A binder for this site on ketosteroid isomerase from Cellvibrionales had to cover exposed hydrophobic side chains while accommodating the acidic loops and polar groups beside them. Burying the former is generally favorable, whereas taking water from the latter costs energy unless a new partner replaces it. All the structures and effects on binding described here came from computation, not from laboratory tests.

The target sequence was MSISVLENAKPHPARTASMKSIQAVESKDRESWLSMWHPDGIIEDPVGVSPLNPEGDGHQGIEKITAFYDNVIANSNTHFHIRESFACGNECANVGTITGKTEDGSVTRCELVMVYKVDDDGKVLSLRAFWEFDELINDIF

The starting binder, which met the site with two helices and served as the first lead, was VSDETREERKERRIRIGMAILRIFMNLAESAIEDAVKHGGPAVRKARKQLGYVDEFAERILEVAEQ

Backbone model:
């Protein structure tokens, strides 16, 4: 399984949240994915100014998090391959690869670090994904 | 992939690029709707997003013309 590193690692609330998020993304389970979020949560994916966030200020709050799902995640065929996972405090950093698949089997690849932060109830407060948009584009083009 | 001709590789890159362009278009539409609802800053975001659409379409065109 592409997330066996997470499943075999010591249980931790932020690691668990990251596992549920990955599973919901891969299965296109919109309701489950949205339910994980604290209403004041923020997505930075990637962190900083990029074509996915031209202002660089993230996707703040449930309305913008919902739009991110509908505009980005729902239109992709994304799969995760996690190689390392580190849980500290209320956060978990996962290192791995995201692949995107087209219907004809073509694949894009993105190396990244994803950091999830949770509240005391296990709701996601923050996702910060570190990947380089220009490197993804150069790999395709 | 491993037995891919130059023309097949070009076609694949265009197809992947167009899928990404679709995502950029969705983001631009969302920013416009946000501007209708909330005004001001979302207009700047929509303009920036349209700039990315244009830039990315040019990148795809360059592949097509190789």
């Amino acid at each position: 399984m592409s997330i066996s590193v997470l499943e075999n690692a010591k249980p931790h609330p932020a690691r668990t949240a990251s596992m549920k998020s990955i599973q919901a993304v891969e299965s296109k389970d919109r309701e489950s994915w949205l339910s994980m979020w604290h209403p004041d949560g923020i997505i930075e994916d990637p962190v900083g100014v990029s074509p996915l966030n031209p202002e660089g200020d993230g996707h703040q709050g449930i309305e913008k998090i919902t739009a991110f799902y509908d505009n980005v995640i729902a239109n992709s065929n994304t799969h995760f391959h996690i190689r390392e996972s580190f849980a500290c405090g209320n956060e978990c950093a996962n290192v791995g690869t995201i692949t995107g698949k087209t219907e004809d089997g073509s694949v894009t690849r993105c190396e990244l670090v994803m950091v999830y932060k949770v509240d005391d109830d296990g709701k996601v407060l923050s996702l910060r994904a570190f990947w380089e948009f220009d490197e993804l584009i150069n790999d395709i083009f | 992939v491993s037995d891919e001709t130059r023309e097949e590789r070009k076609e694949r890159r265009i197809r992947i690029g167009m899928a990404i362009l679709r995502i950029f278009m969705n983001l631009a539409e969302s920013a416009i709707e946000d501007a209708v609802k909330h005004g001001g800053p979302a207009v700047r975001k929509a303009r920036k997003q349209l700039g990315y659409v244009d830039e990315f379409a040019e990148r795809i065109l360059e592949v097509a013309e190789q």

The first design carried R15K+I16D+F24Y, all in helix 1. R15 had formed a salt bridge with target D104, I16 had rested on target S106, T108 and I140, and F24 on target P51 and F133. With these mutations introduced, the predicted verdict was impairment. No reliable binding arrangement emerged, perhaps because a carboxylate and a hydroxyl had entered partly hydrophobic surroundings.

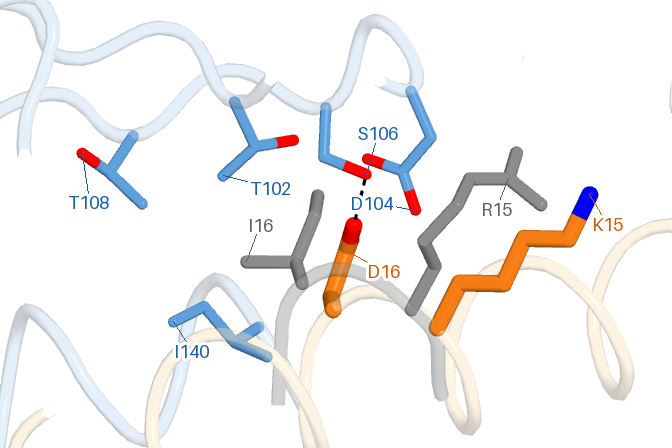
I16D and R15K near target D104, S106, T108 and I140, with old side chains gray, new ones orange and target residues blue. Only one of the repeated predictions is pictured each time, with dashes for its possible hydrogen bonds; a bond that most other predictions lack is treated as absent in the text.

In R22K+K45T+I60V, R22 had lacked a lasting partner, while in helix 2, K45 had grazed target E55 and I60 had touched target F141. The target was predicted to be held more tightly, and this became the current lead. T45 lay against target P54 and hydrogen-bonded to E55, V60 kept its contact, and K22 brushed target N75. Short threonine plausibly fitted this loop better than flexible lysine, though its contribution was not isolated.

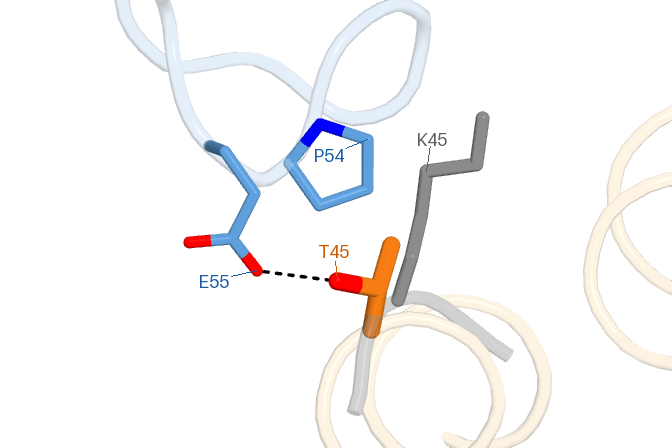
K45T beside target P54 and E55.

R15H+I20Y changed the arginine paired with target D104 and an isoleucine that had skimmed target I140. Predicted binding was essentially unaffected, so the lead stayed. H15 hydrogen-bonded to D104, and Y20 reached target L136 and I140. The added hydrophobic contact may have offset the lost salt bridge.

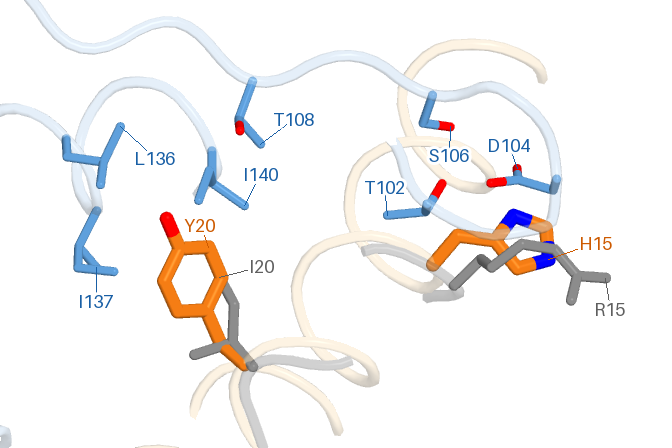
R15H and I20Y with target D104, L136 and I140.

I16T+G17M replaced the isoleucine on target S106, T108 and I140, and a glycine just within reach of target F141. The modelled complex appeared less stable than the current lead. T16 hydrogen-bonded to S106 but lost T108, while M17 met I140 and F141. Threonine may have been too short, or methionine too bulky.

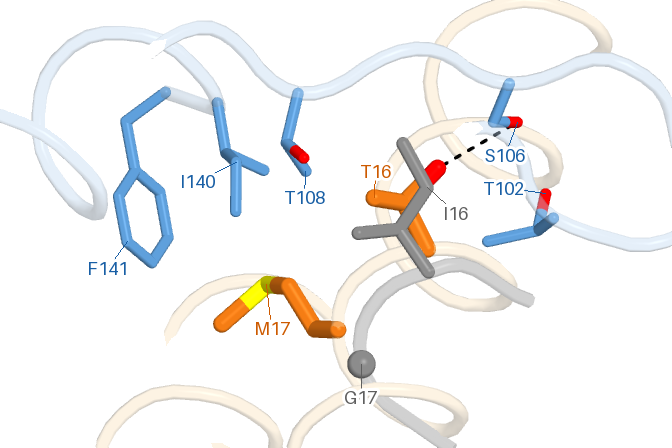
I16T and G17M with target S106, T108, I140 and F141.

In I23V+F24W, I23 had touched target V72, and F24 target P51 and F133. The pair seemed to diminish predicted affinity. W24 kept its neighbors, added target L52 and hydrogen-bonded to the backbone of target P51, but V23 only grazed V72. The larger ring apparently could not compensate for the shortened neighbor, or itself crowded the site.

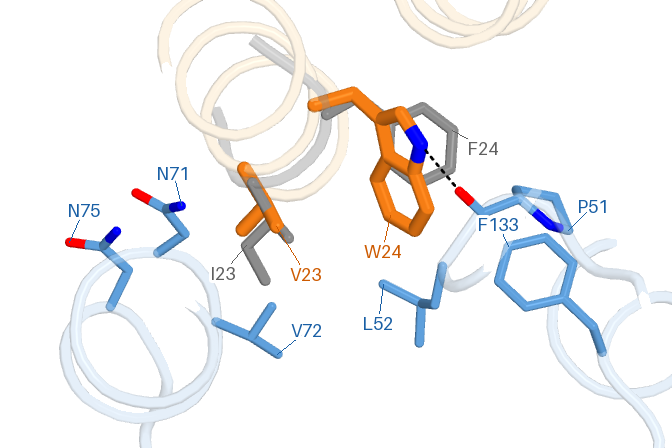
F24W and I23V with target P51, L52, V72 and F133.

I23L+Q49D altered the same contact with target V72, along with a glutamine that had hydrogen-bonded to the backbone of target P51 and touched P54. The predicted interaction was severely undermined, and the binder could not be placed with confidence. Aspartate cannot donate a hydrogen bond to a backbone carbonyl, and leucine branches differently from isoleucine; either could have mattered.

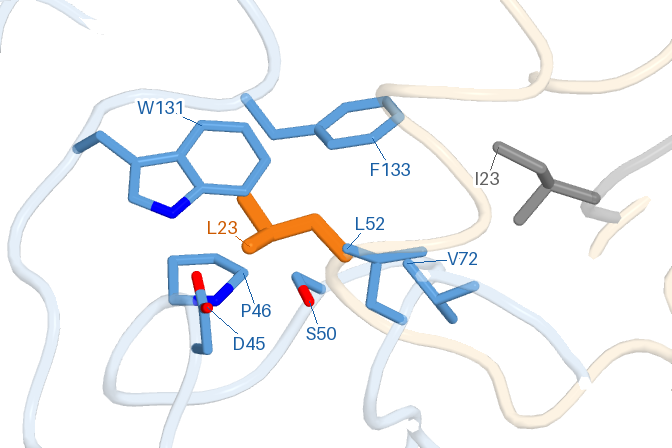
I23L laid onto the earlier design's pose, near target L52, V72 and F133.

In R12N+R13Y+F56W, R12 had touched target S106, R13 had hydrogen-bonded to the backbone of target I140, and F56 had covered target I137 and F141. The computed verdict was weaker binding. N12 hydrogen-bonded to S106 and Y13 found hydrophobic partners, but the backbone bond vanished. W56 shifted toward target F133, and both it and binder R59 lost F141. Those losses may have outweighed the gains.

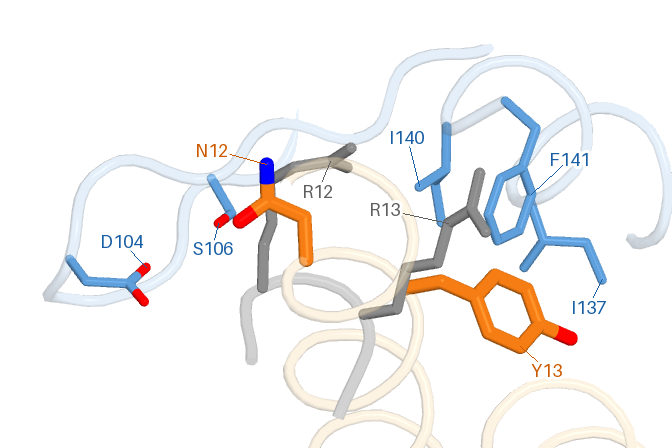
R13Y and R12N with target S106, I137, I140 and F141.

I23F+T45K changed the isoleucine on target V72 and the threonine against target P54 and E55. If adopted, it was expected to hold the target more weakly. F23 added target L52 and K45 formed a salt bridge with target D57, yet binder R12, R13 and I16 all lost contacts. The bulky ring may have displaced helix 1.

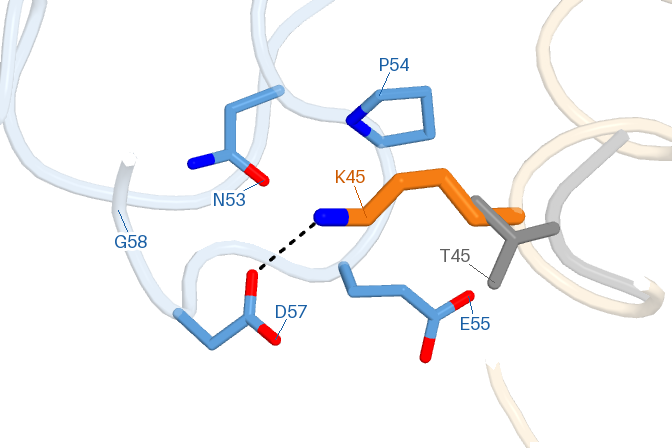
T45K beside target P54, E55 and D57.

In L27F+S30K, L27 had nestled among target L52, N71 and V72, and S30 had hydrogen-bonded to N71. Predicted binding suffered greatly, leaving no trustworthy complex to inspect. Both replacements were larger, suggesting limited room here.

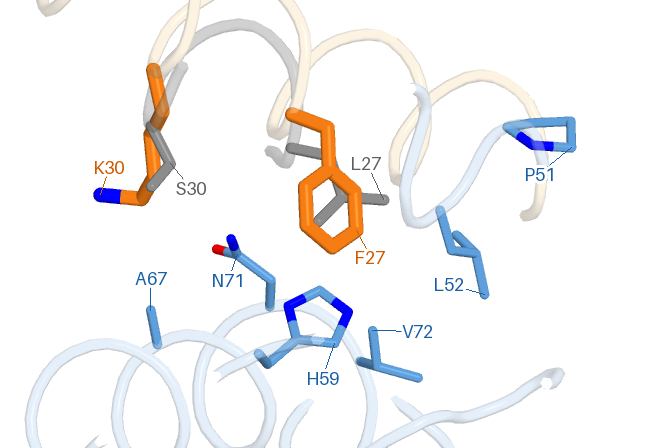
L27F and S30K near target L52, N71 and V72.

K48E+Y52K replaced a lysine that had paired with target E55 and a tyrosine lying across target S50, P51 and P54. The complex was computed to be less stable than the current lead. E48 now faced a fellow negative charge in E55, and K52 retained only P51. Repulsion and the loss of a flat ring over the prolines were both likely costs.

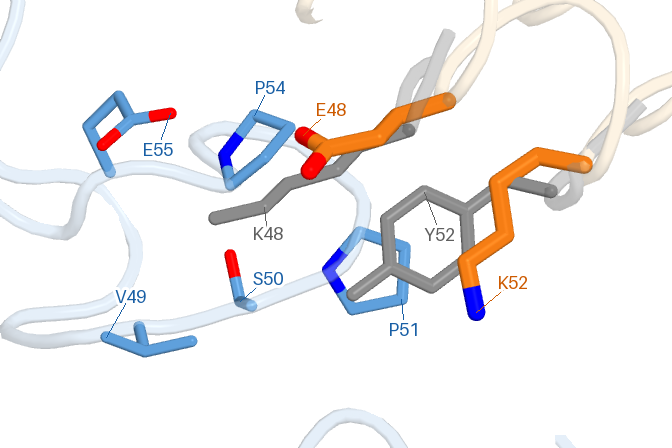
Y52K and K48E with target S50, P51, P54 and E55.

In I16Q+R59L, I16 had contacted target S106, T108 and I140, and R59 had leaned on target F141. The pair seemed to enhance modelled affinity and became the current lead. Both new residues kept those partners; binder I20 settled onto I140, and binder F56 moved from F141 toward target P51 and F133. Glutamine probably suited its partly polar patch, while leucine offered F141 an uncharged surface.

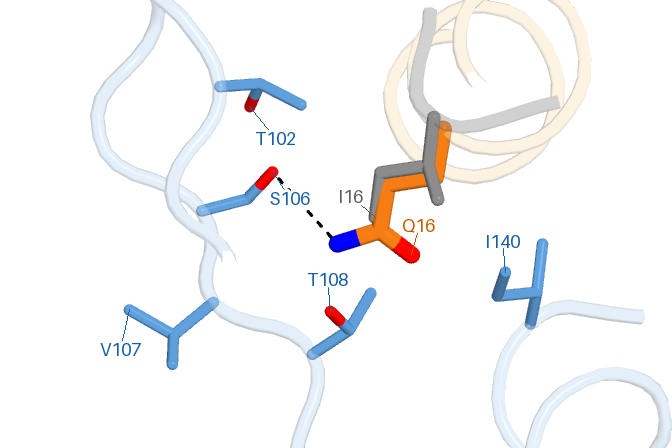
I16Q with target S106, T108 and I140.

V60I+E62A changed a valine on target F141 and a glutamate without a regular partner. The computed interaction was undisturbed, and the lead remained. I60 still touched F141, and A62 made no lasting contact. Either branched side chain seemed adequate at position 60, hinting that the earlier gain with I60V arose from its companion mutations.

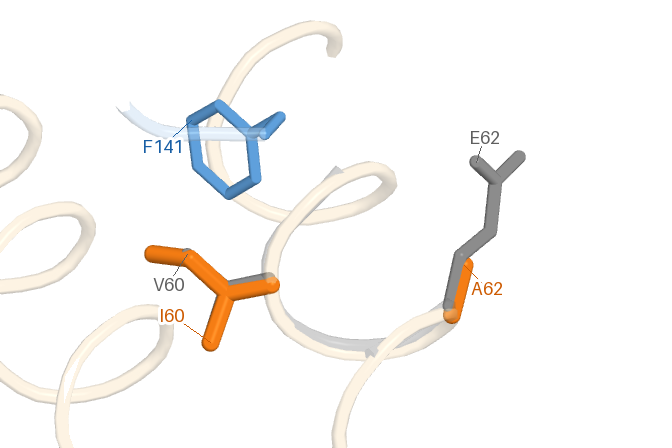
V60I and E62A, with target F141.

In R12L+F56M, R12 had only brushed target S106, while F56 had spanned target P51, F133 and I137. The predicted verdict was no real change, and neither mutation was kept. L12 rested on S106, and M56 held I137 while exchanging the others for target F141. One hydrophobic arrangement apparently substituted for another.

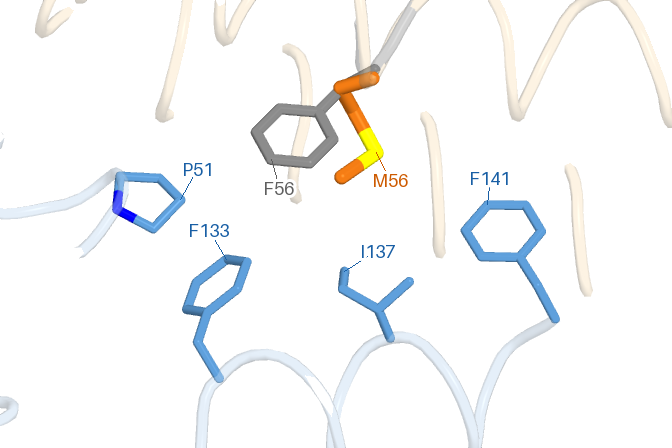
F56M among target P51, F133, I137 and F141.

In F24M+R44K, F24 had touched target P51, L52 and F133, and R44 had formed a salt bridge with target E55. The target was expected to be held more tightly, making this the current lead. M24 kept only P51 and K44 had no stable partner, but binder I20 gained target I137 and binder L27 regained target L52. Flexible methionine may have let its neighbors seat better.

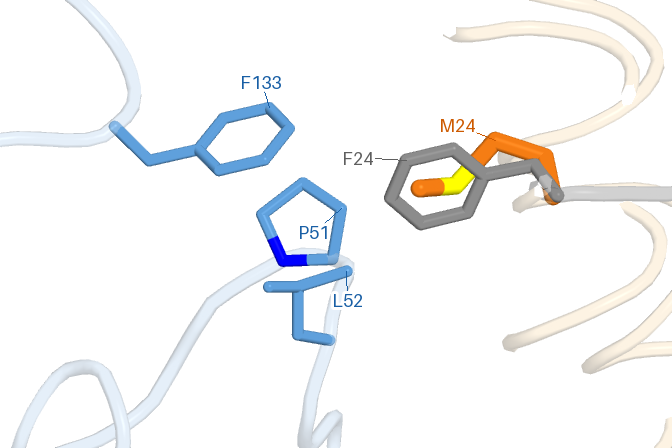
F24M with target P51, L52 and F133.

L27K+K48R altered the leucine among target L52, N71 and V72 and the lysine paired with target E55. Modelled binding suffered badly. K27 hydrogen-bonded to target H59 and the backbone of target L52, and R48 kept the salt bridge, but binder I20 and M24 lost their earlier hydrophobic partners. Placing a charge in a leucine's niche probably cost more than the new bonds repaid.

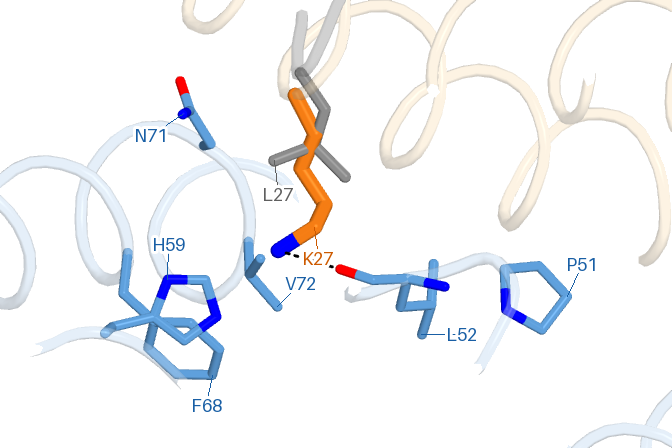
L27K with target L52, H59, N71 and V72.

In G17A+I23V+L27P, G17 had skimmed target I140 and F141, I23 had touched target V72, and L27 had contacted target L52, N71 and V72. The complex was predicted to be far less stable than the current lead, and its geometry was uncertain. Proline lacks the backbone NH that a helix needs, making it the likeliest cause.

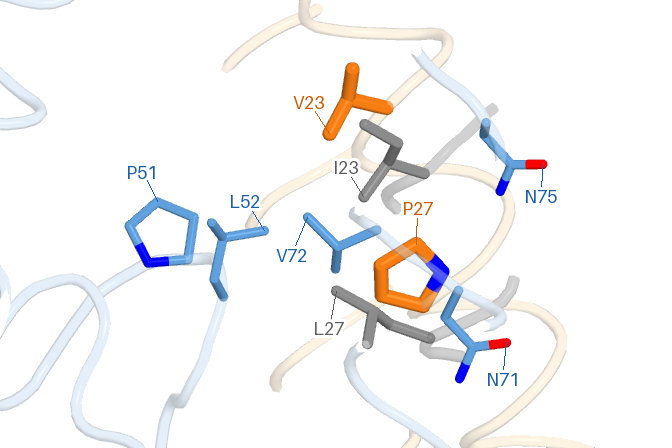
L27P and I23V near target L52, N71 and V72.

In K44R+L50I+V60I, neither K44 nor L50 had engaged the target consistently, while V60 had touched target F141. These mutations seemed to leave predicted affinity intact and were not carried forward. R44 grazed target E55, I50 found no partner, and I60 kept F141. This pointed toward F24M, rather than R44K, as the source of their shared gain.

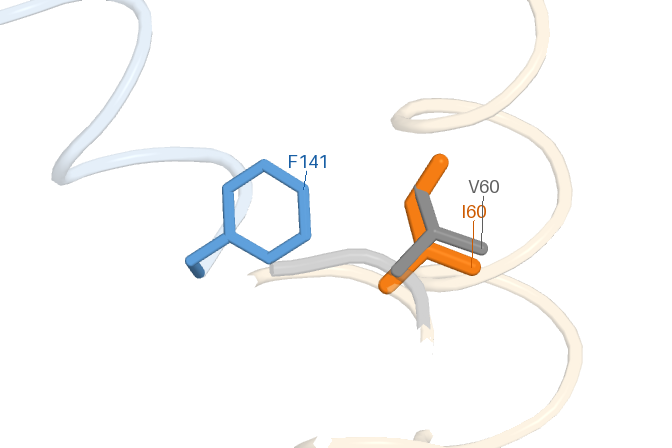
V60I beside target F141.

In Q16M+Y52M, Q16 had hydrogen-bonded to target S106 while touching T108 and I140, and Y52 had covered target P51 and P54. The modelled interaction was weakened. Both methionines kept those neighbors, but the hydrogen bond disappeared and binder I20 slid from target I137 and I140 to L136. Nonpolar contact alone apparently did not replace the amide or the ring.

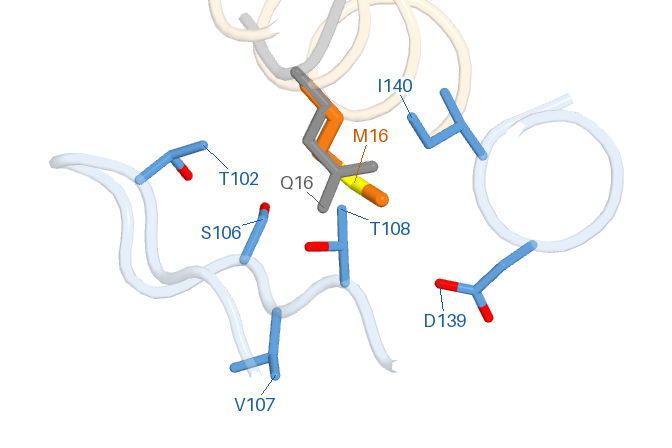
Q16M with target S106, T108 and I140.

Q16D+K48R+V60T changed the glutamine bonded to target S106, the lysine paired with target E55 and the valine on target F141. The predicted verdict was severe impairment. D16 and R48 preserved the hydrogen bond and salt bridge, while T60 only brushed F141. So modest a change in contacts explained little, though a charge beside target I140 and a hydroxyl beside F141 may have been costly to shield from water.

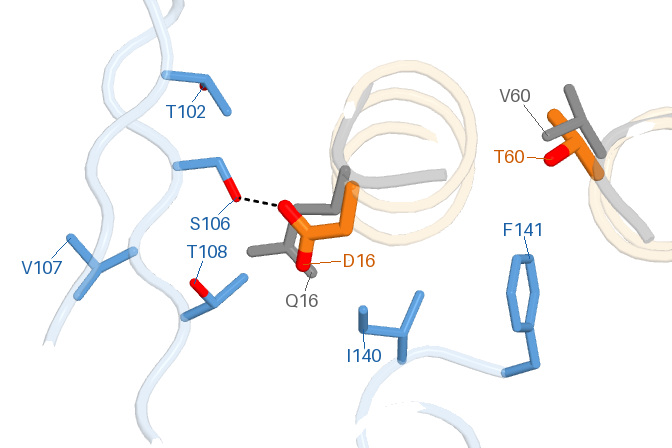
Q16D and V60T with target S106, T108, I140 and F141.

The best design overall was the one reached with F24M+R44K, carrying I16Q+R22K+F24M+R44K+K45T+R59L+I60V relative to the start. It was predicted to bind far better than the starting binder, with a confidently modelled interface.

Its sequence was VSDETREERKERRIRQGMAILKIMMNLAESAIEDAVKHGGPAVKTARKQLGYVDEFAELVLEVAEQ

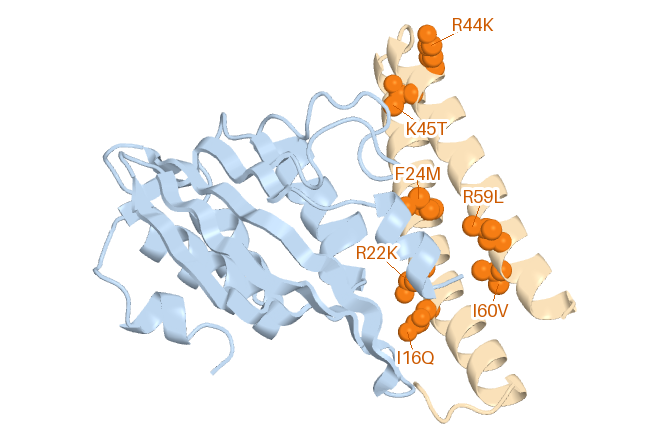
The final complex, with the target pale blue, the binder pale orange and side chains that differ from the start as orange spheres.

Because mutations always came in groups, preferences at single positions remained inferences. In helix 1, the predictions favored I23 and L27 against target V72 and L52, with small S30 bonding to target N71; every design that changed these positions fared worse. They also favored flexible M24 beside target P51, hydrophobic I20 on target I137 and I140, and a neutral amide at position 16 bonding to target S106. Binder R13 and R15 supplied polar links to the target's terminal backbone and D104.

In helix 2, the predictions favored T45 and K48 facing target E55, Q49 bonding to the backbone of target P51, and aromatic Y52 over the loop's prolines. Phenylalanine or methionine at position 56 suited target I137, while L59, valine or isoleucine at 60, and V63 covered target F141. They argued against acids at binder positions 16, 48 and 49, larger rings at 24 and 56, and charge, bulk or proline at 27. Extra hydrogen bonds and salt bridges were no guarantee of better predicted binding, particularly when hydrophobic contacts nearby were lost.